The binder covers a broad, mostly greasy face of the target, a putative transcriptional regulator from Herbiconiux (the sequence shown may be only one of its domains). Helices supply most of this surface, a short loop borders it, and charged side chains are scattered among the hydrophobic ones. The binder is a minibinder of three helices with a loop leading into the first. Structures and effects alike were computed from modelled interfaces; nothing here was measured at the bench.

Target sequence: MGGLPVCDVEVVYSVLGIDPARPELLRTLLALGPTTVEAAARAAGLSDGAALQRDVDELVAAGLVHETADAGERLFTADATAIEAMFHSLWRHIDRFGI

Starting binder sequence: MKRFRRFSKKERRKLESGHVGSYDLERWESMLEQLEEKKEKLEKKKEELEKRDDEEAREMIRILDRILVVIDQLIDMIEEMVEIIREVRRRRKQ

This is the structural model for those sequences.
Amino acid sequence: MGGLPVCDVEVVYSVLGIDPARPELLRTLLALGPTTVEAAARAAGLSDGAALQRDVDELVAAGLVHETADAGERLFTADATAIEAMFHSLWRHIDRFGI
Amino acid sequence: MKRFRRFSKKERRKLESGHVGSYDLERWESMLEQLEEKKEKLEKKKEELEKRDDEEAREMIRILDRILVVIDQLIDMIEEMVEIIREVRRRRKQ
Repeated sequence: MGGLPVCDVEVVYSVLGIDPARPELLRTLLALGPTTVEAAARAAGLSDGAALQRDVDELVAAGLVHETADAGERLFTADATAIEAMFHSLWRHIDRFGI
Repeated sequence: MKRFRRFSKKERRKLESGHVGSYDLERWESMLEQLEEKKEKLEKKKEELEKRDDEEAREMIRILDRILVVIDQLIDMIEEMVEIIREVRRRRKQ
């Protein structure tokens, strides 16, 4: 049994659709490249550190964001390839509901 | 343009240094066009289902609403990225 199952609408909705902070975070990380949660929060106009860290952790768990370390700082980078893969997976799923 | 102005001077320099500019603009523009076309088709499908009054139609509408939420989020993200990429490329020419 290989990696995670093909992404479907419910999985994408649970990652991005439930909380507006998550897509805002993802867009900000995608634009800035590697950055800290604090810097991303400022750029995205989001505040709260603990709730925001949970949002980042969920994006990492979904494979849309990757964590690295640089000089003792935790840096997060959005994965454009993973986002494109999610797009294509979602497209295949939507086609099954009738066009 | 909206999101670009909200970035700090340091963040704008980071954007201009090339990370965003390496994205395939034409691919992202194609994805945006595809999302907008699919959104229109799904909205029309939803309108057709709304004329019915049965449980099967209500279940389909619920699914379509979730799909449309996701599509709207993707459209917003891709539109913003396209605008940023275009602005970075424009600034590099001048």

On the target, one stretch runs from Pro23 through Leu26, Arg27 and Leu30 to Leu32, then turns into a loop at Gly33 and Pro34. Beside it lie Val12, Tyr13 and Leu16, and a long helix offering Ala80, Ile83, Glu84, Phe87, Trp91 and Ile94, with Phe97 and Ile99 towards the chain's end. In the starting model, the binder's opening loop and helix 1 sat near Leu32, helix 2 ran along Phe87 and Trp91, and helix 3 faced Tyr13, Arg27 and Leu30. This design was the first template, the running best against which each step was compared.

### Step 1: E11V + M77L

For E11V + M77L, the model expected binding to hold, so the template stayed as it was. Binder Glu11, in helix 1, had packed on target Leu32 and paired its charge with Arg42; Val11 only grazed Leu32 and Ala43. In helix 3, Met77 had touched target Leu26 and Arg27, while Leu77 touched Leu26 and Leu30. Leucine is as greasy as methionine, which may be why that exchange cost little.

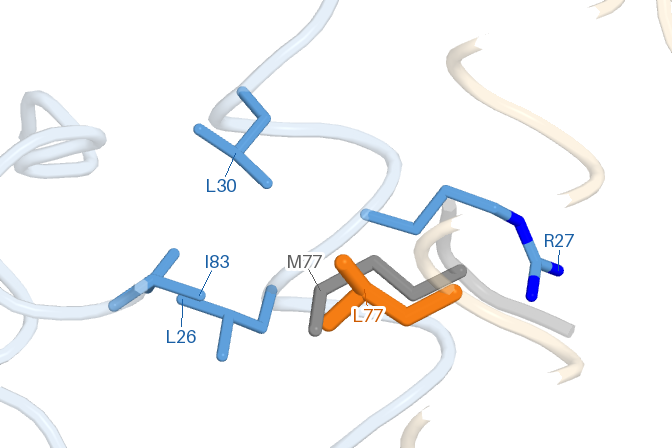
Close-up of M77L, with the old side chain in gray, the new one in orange and target residues Leu26, Arg27, Leu30 and Ile83 in blue. These views use one predicted model apiece and draw its polar contacts as dashes; the discussion ignores those that don't recur across predictions.

### Step 2: K14A + W28A

K14A + W28A was evaluated next, and this binder was predicted to bind more weakly than the running best. The template was kept. Lys14, in helix 1, had used its side chain to hydrogen-bond to the backbone of target Leu32 and Pro34; Ala14 kept only packing on Leu32. Trp28, in helix 2, had rested on target Leu30, and Ala28 touched nothing steadily. The modelled pose also shifted. Alanine is probably too small to replace either side chain, but the two losses cannot be separated.

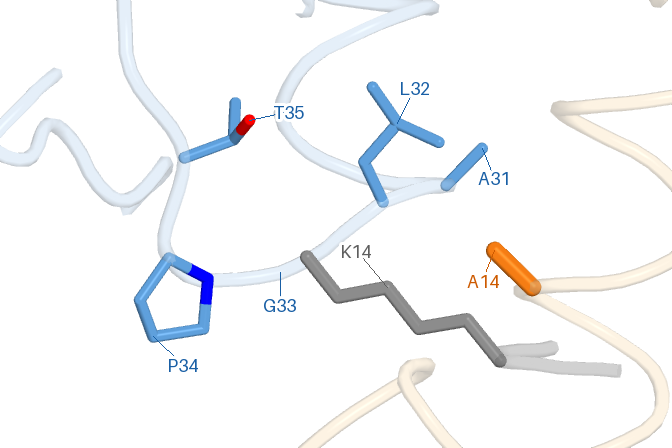
Close-up of K14A beside target residues Ala31, Leu32, Gly33, Pro34 and Thr35.

### Step 3: F7H + K14R

With F7H + K14R introduced, the predicted verdict for binding was no change, and neither edit was carried forward. Phe7, in the opening loop, had packed on target Leu32 and Ala43, and Lys14 had bonded to the backbone of Leu32 and Pro34. Neither His7 nor Arg14 kept a steady contact with the target. On contacts alone a drop would have seemed likely, so they do not explain this result.

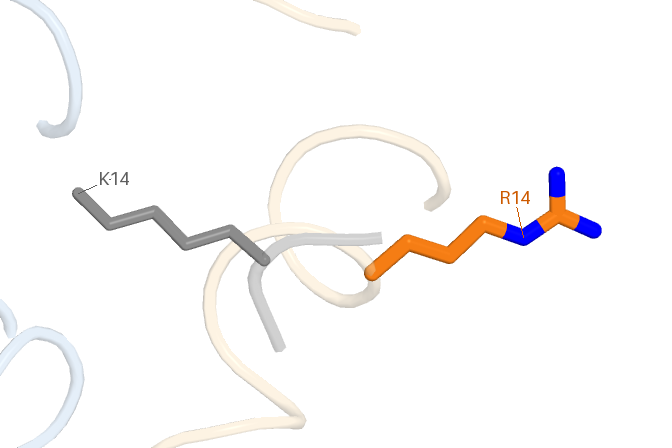
Close-up of K14R, with the old binder laid onto the new pose and no target residue near enough to draw.

### Step 4: E11L + L15M + V70N

E11L + L15M + V70N: predicted effect, unfavorable for binding. The template was unchanged. In helix 1, Leu11 gave up the charge pair with target Arg42 and packed on Ala43, while Met15 kept Ala31 but lost Leu32. In helix 3, Val70 had packed on target Val12 and Tyr13; Asn70 met Leu16 instead. Binder Arg66 also lost its salt bridge with target Glu10. A polar amide is a doubtful match for greasy Leu16, though three edits came together and none can be singled out.

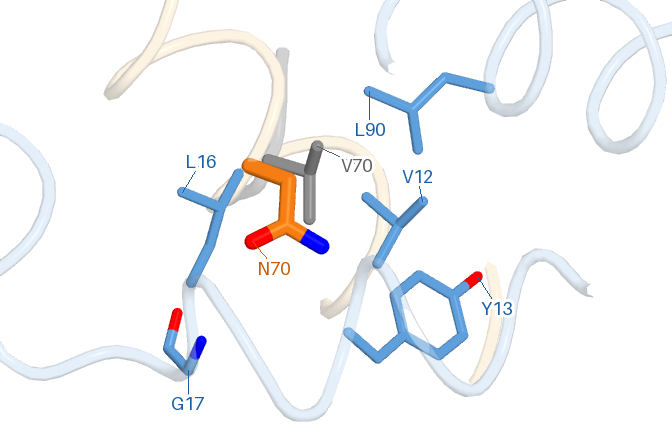
Close-up of V70N beside target residues Val12, Tyr13, Leu16, Gly17 and Leu90.

### Step 5: R3F + L15I

As a result of R3F + L15I, predicted affinity toward the target was gained, and the pair became the new template. Arg3, in the opening loop, had formed a salt bridge with target Glu24 while sitting close to the like charge of Arg27. Phe3 packed on Arg27 instead. Ile15 kept the contacts of Leu15 with target Ala31 and Leu32. Elsewhere, Phe7 reached Ala31, and Trp28 moved from Leu30 to Ala80. Removing a positive charge from beside Arg27 may have helped, although binder Arg6 now came close to that same residue.

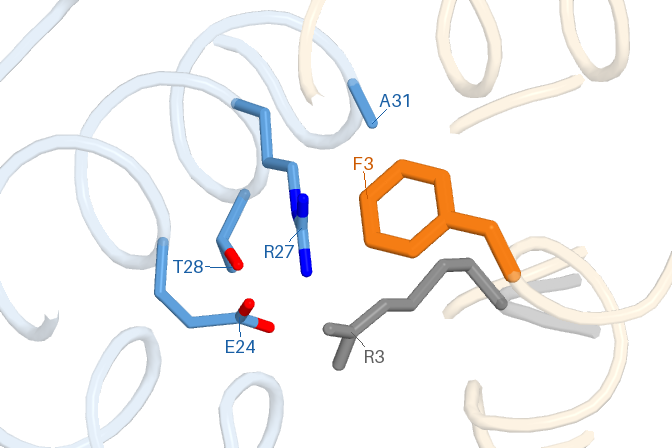
Close-up of R3F beside target residues Glu24, Arg27, Thr28 and Ala31.

### Step 6: E80K + M81D

For E80K + M81D, the model expected binding to fall, and the template from step 5 stood. Both positions are in helix 3. Glu80 had packed on target Arg27 and paired with its charge; Lys80 still packed there, but with a like charge. Met81 had rested on target Leu30, and Asp81 stayed against it. A new salt bridge from binder Asp76 to Arg27 did not make up the difference. The likely trouble is charge in the wrong place, positive near Arg27 or negative against Leu30, with the shares unknown.

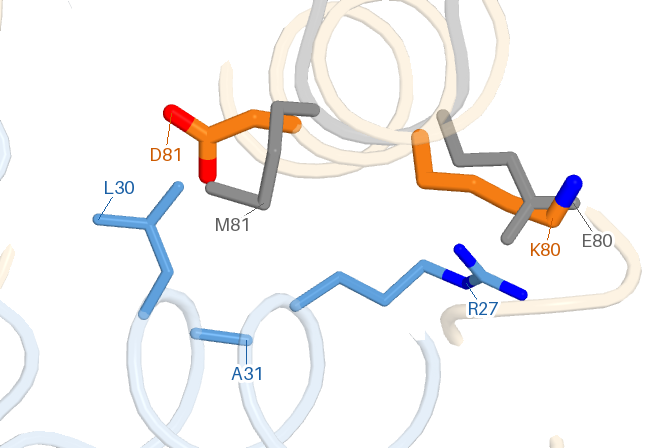
Close-up of E80K and M81D beside target residues Arg27, Leu30 and Ala31.

### Step 7: Q34M + M77I

Q34M + M77I was evaluated, and this binder was predicted to bind more strongly than the running best. Both edits entered the template. In helix 2, Met34 packed on the same target residues as Gln34 had, Phe87 and Trp91. In helix 3, Ile77 kept the contact with target Arg27 and exchanged Leu26 for Pro23. A plausible reason is that methionine suits two large aromatic rings better than a polar amide does, but the share due to Ile77 is unknown.

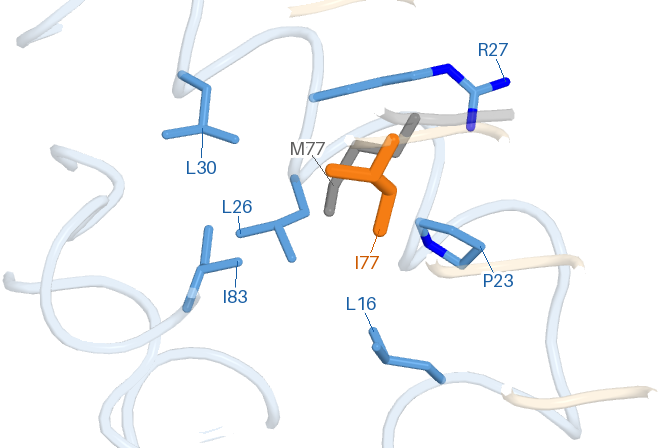
Close-up of M77I beside target residues Leu16, Pro23, Leu26, Arg27, Leu30 and Ile83.

### Step 8: W28R + L35G

With W28R + L35G introduced, the predicted verdict was impairment, and the template did not change. Both edits are in helix 2. Trp28 had packed on target Ala80 and Glu84 and hydrogen-bonded to Glu84. Arg28 made a salt bridge with Glu84 but no longer covered Ala80. Leu35 had packed on target Phe87 and Trp91, which Gly35, having no side chain, could hardly reach. The lost greasy surface probably outweighed the new charge pair.

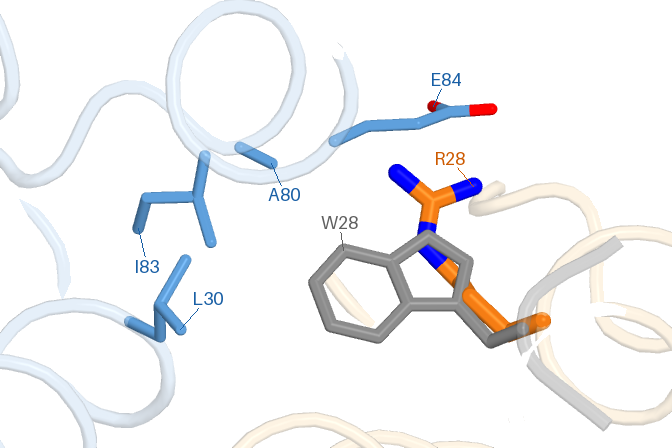
Close-up of W28R beside target residues Leu30, Ala80, Ile83 and Glu84.

### Step 9: M31Q + I67V

M31Q + I67V: predicted effect, unfavorable for binding, and the template remained that of step 7. In helix 2, Met31 had packed on target Glu84 and Phe87; Gln31 kept only Phe87. In helix 3, Val67 touched the same target residues as Ile67, Val9 and Ile94, with a slightly smaller side chain. Trp28 also lost its packing on Glu84. Both new side chains are less greasy than the old ones, which may be the common thread.

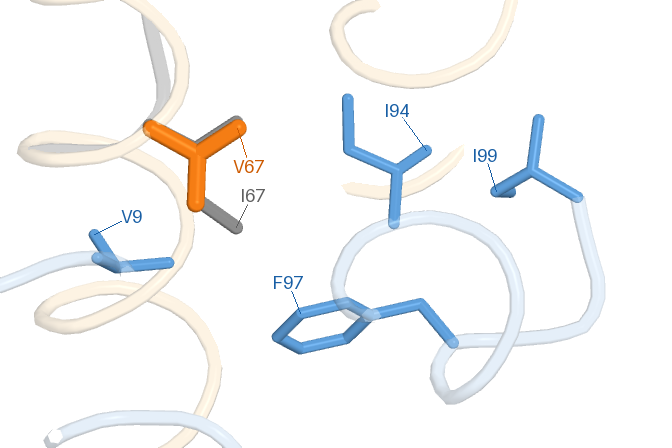
Close-up of I67V beside target residues Val9, Ile94, Phe97 and Ile99.

### Step 10: R6H + K14W + L35Y

As a result of R6H + K14W + L35Y, predicted affinity was lost by a large margin, and none of the three was kept. Arg6, in the opening loop, had paired with target Glu24; His6 packed on Ala43 and Gly45 instead. Trp14 spread over target Leu32, Gly33, Pro34 and Thr35, where Lys14 had bonded to the backbone of Pro34. Tyr35 still packed on Phe87 and Trp91 and added a side-chain hydrogen bond to the backbone there. The many new contacts do not explain so large a drop; the lost charge pair with Glu24 is one candidate.

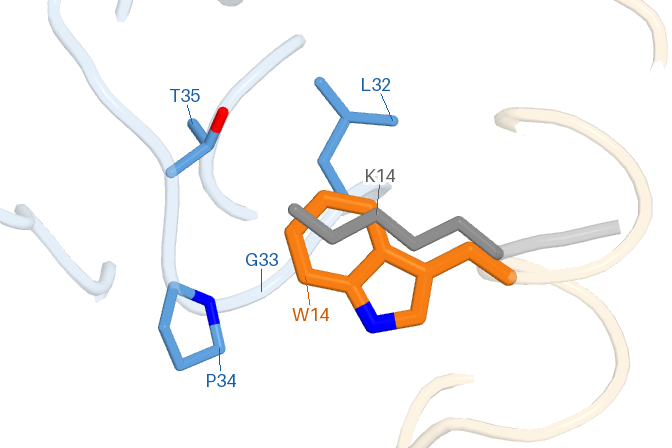
Close-up of K14W beside target residues Leu32, Gly33, Pro34 and Thr35.

### Step 11: R6K + W28N

For R6K + W28N, the model expected binding to fall, leaving the template in place. Lys6 preserved the salt bridge with target Glu24 and was no longer close to Arg27. Asn28 was a sharper change: Trp28 had packed on target Ala80 and Glu84 and hydrogen-bonded to Glu84, and asparagine held none of this. Leu35 also lost Trp91. The small, polar side chain at 28 looks the likelier cause, though the edits were not tried apart.

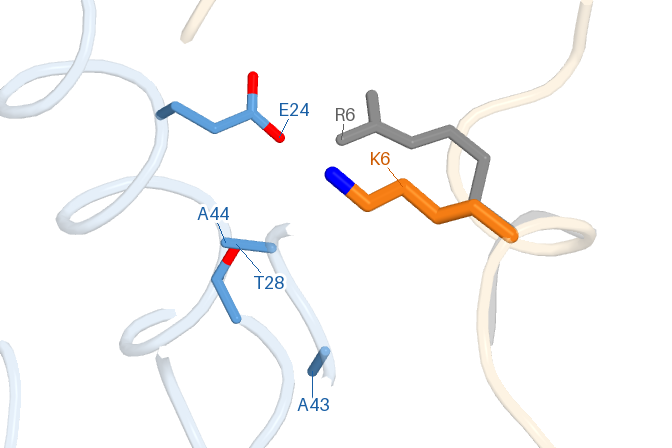
Close-up of R6K beside target residues Glu24, Thr28, Ala43 and Ala44.

### Step 12: K38I + E80W

K38I + E80W was evaluated, and the binder was predicted to bind more weakly than the running best. The template stood. In helix 2, Ile38 kept target Trp91 and added Ile94, but gave up the salt bridge of Lys38 with Asp95. In helix 3, Trp80 packed on target Arg27 and its side chain hydrogen-bonded to the backbone there, while the salt bridge made by Glu80 disappeared. Losing the negative charge opposite Arg27 may have mattered, but Ile38 could share the blame.

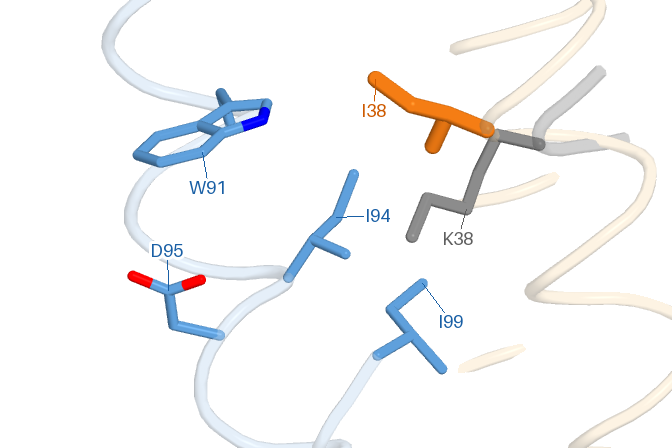
Close-up of K38I beside target residues Trp91, Ile94, Asp95 and Ile99.

### Step 13: Y23F + R27K + V70A

With Y23F + R27K + V70A introduced, the predicted verdict was improvement, and all three edits entered the template. In the loop before helix 2, Phe23 only brushed target Leu30 and Ala80, where Tyr23 had packed on Ala80. In helix 2, Lys27 kept the salt bridge of binder Arg27 with target Glu84 and also packed on it. In helix 3, Ala70 kept Tyr13, lost Val12, and gained Leu16 and Leu90. Binder His19 now packed on Gly33 and hydrogen-bonded to the backbone of Leu30. The smaller alanine may have let helix 3 settle better, but no edit was isolated.

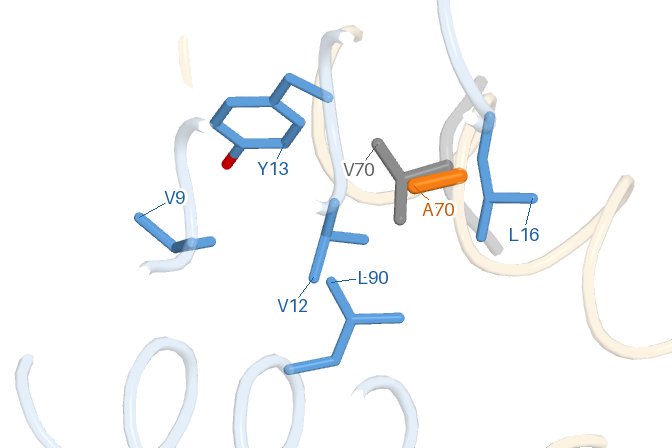
Close-up of V70A beside target residues Val9, Val12, Tyr13, Leu16 and Leu90.

### Step 14: F7G + L42H

F7G + L42H: predicted effect, strongly unfavorable for binding. The step 13 template was kept. Phe7 had packed on target Ala31, Leu32 and Ala43, and Gly7 touched nothing steadily. Near the end of helix 2, Leu42 had covered target Ile94 and Ile99, while His42 barely met Ile94. The His19 bond to the backbone of Leu30 also vanished. Greasy contact was lost at both edited positions, a reasonable explanation for the size of the fall.

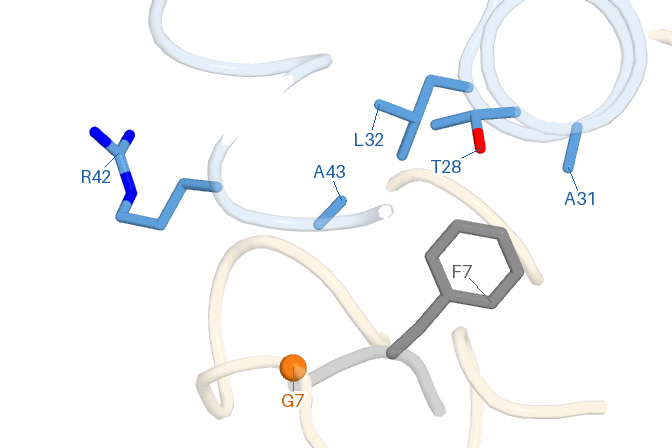
Close-up of F7G beside target residues Thr28, Ala31, Leu32, Arg42 and Ala43.

### Step 15: S8T + D24K

As a result of S8T + D24K, predicted affinity was neither gained nor lost, and the template stayed the same. Ser8, just after Phe7, had only a faint contact with target Arg42, and Thr8 did no more. Position 24, in the loop before helix 2, had no steady contact with the target as either aspartate or lysine. Side chains so little involved in the interface would be expected to matter little.

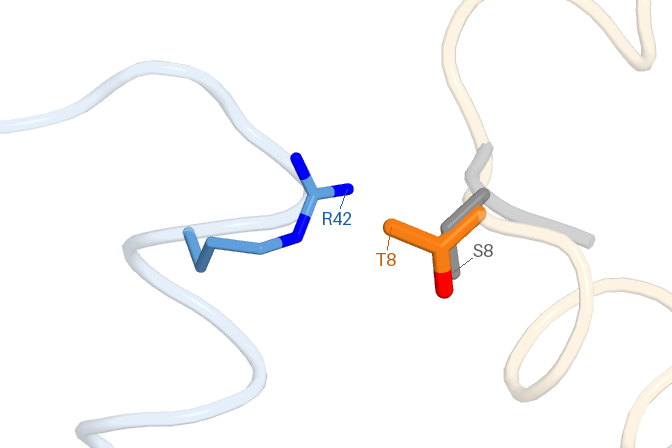
Close-up of S8T beside target residue Arg42.

### Step 16: W28I + L35V

For W28I + L35V, the model expected binding to fall far, and the template was retained. Trp28 had packed on target Ala80 and Ile83; Ile28 reached neither steadily. Val35 kept the contact of Leu35 with Phe87. The His19 bond to the Leu30 backbone was lost again, as was the packing of Ala70 on Tyr13. Isoleucine is greasy but much smaller than tryptophan, so size may be what position 28 lacked, with the part played by Val35 unresolved.

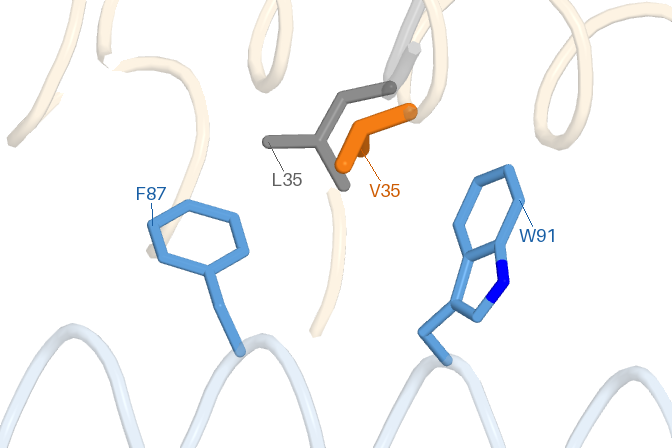
Close-up of L35V beside target residues Phe87 and Trp91.

### Step 17: K38L + M81Y + I84M

K38L + M81Y + I84M was evaluated, and this binder was predicted to bind far more weakly than the running best. Nothing was carried forward. Leu38 packed on target Trp91 and Ile94 just as Lys38 had, and Tyr81 stayed on Leu30 like Met81. At the far end of helix 3, Met84 gained Ala31. The losses were elsewhere: Met60 and Ile63 left Phe97, and His19 lost its bond to Leu30. Contacts at the edited positions do not explain the result.

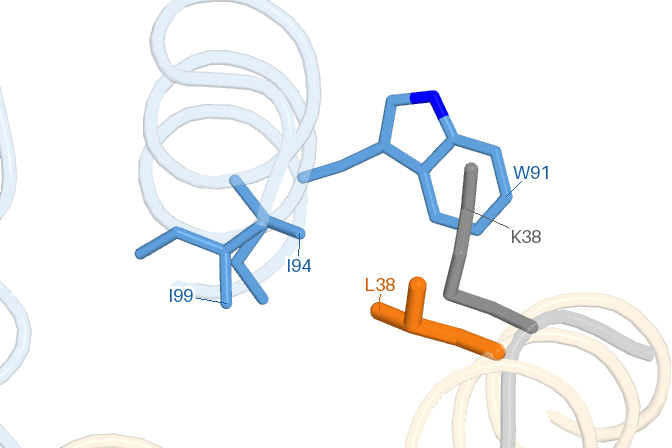
Close-up of K38L beside target residues Trp91, Ile94 and Ile99.

### Step 18: F3Y + R6K

With F3Y + R6K introduced, the predicted verdict was no change, and the template was left alone. Phe3 had packed on target Arg27, whereas Tyr3 held no steady contact. Lys6 kept both features of Arg6, the salt bridge with target Glu24 and the nearby like charge of Arg27. Elsewhere, the side chain of Lys38 gained a hydrogen bond to the backbone of Ile99, and Met60 lost Phe97. Keeping the positive charge at position 6 may have helped binding hold.

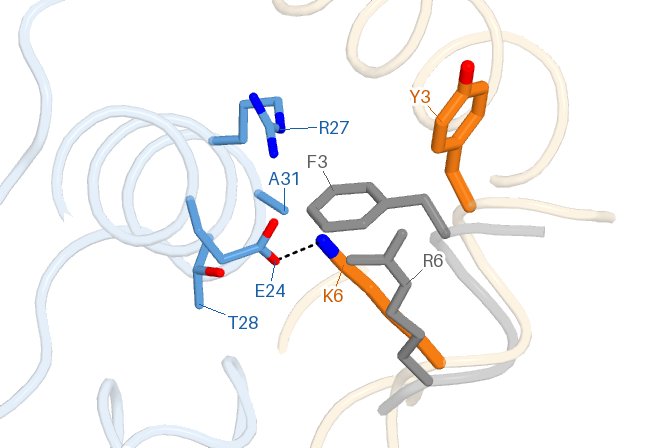
Close-up of F3Y and R6K beside target residues Glu24, Arg27, Thr28 and Ala31.

### Step 19: E11D + L74F

E11D + L74F: predicted effect, unfavorable for binding, and the template stood. Asp11, one carbon shorter than Glu11, kept target Leu32 but lost Ala43 and the salt bridge with Arg42. In helix 3, Leu74 had packed on target Leu16, Ile83, Met86 and Phe87; Phe74 exchanged Leu16 and Ile83 for Val12 and Leu90. His19 lost both its contacts, and Trp28 lost Ile83. The larger ring may fit less well among these residues, but Asp11 could also have contributed.

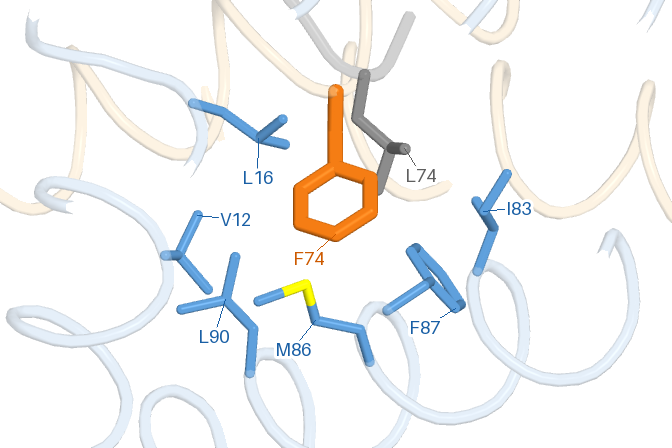
Close-up of L74F beside target residues Val12, Leu16, Ile83, Met86, Phe87 and Leu90.

### The best design

The overall best was the template set at step 13, carrying R3F, L15I, Y23F, R27K, Q34M, V70A and M77I. It was predicted to bind far better than the starting design, with a confidently modelled interface.

Final binder sequence: MKFFRRFSKKERRKIESGHVGSFDLEKWESMLEMLEEKKEKLEKKKEELEKRDDEEAREMIRILDRILVAIDQLIDIIEEMVEIIREVRRRRKQ

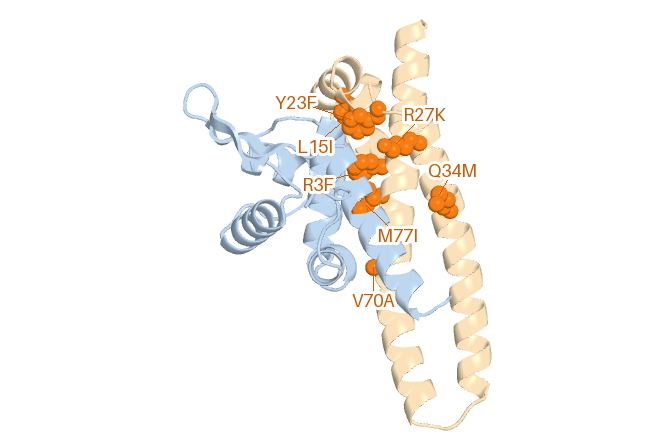
The whole final complex, with the target in pale blue, the binder in pale orange and the side chains that differ from the start as orange spheres.

### What this target wants from a binder

The predictions favor a greasy helix 2 against the target's long helix. Position 28 is the most consistent case: alanine, arginine, asparagine and isoleucine all came with a loss, so a large aromatic is favored there, although every trial included another edit. Leucine at 35 and methionine at 31 and 34 suit Phe87 and its neighbors, and leucine at 42 covers Ile94 and Ile99. Lysine at 38 is also favored over isoleucine or leucine, though its salt bridge with Asp95 seems dispensable.

On helix 3, the predictions favor small, greasy alanine at 70, isoleucine at 77, leucine at 74 and methionine at 81. Glutamate at 80 answers the charge of target Arg27, and both lysine and tryptophan there came with losses. In helix 1, isoleucine at 15 suits Ala31 and Leu32. In the opening loop, a positive charge at 6 pairs with Glu24.

Some positions remain open. Phe7 looked valuable when glycine replaced it, yet histidine came with no change; Glu11 tolerated valine but not leucine or aspartate, in mixed company. The bond from His19 to Leu30 was missing from every weaker design after step 13, which makes it worth preserving, though it may be a symptom rather than a cause. Above all, the predictions advise against placing small or polar side chains where the target is greasy, and against adding positive charge beside Arg27.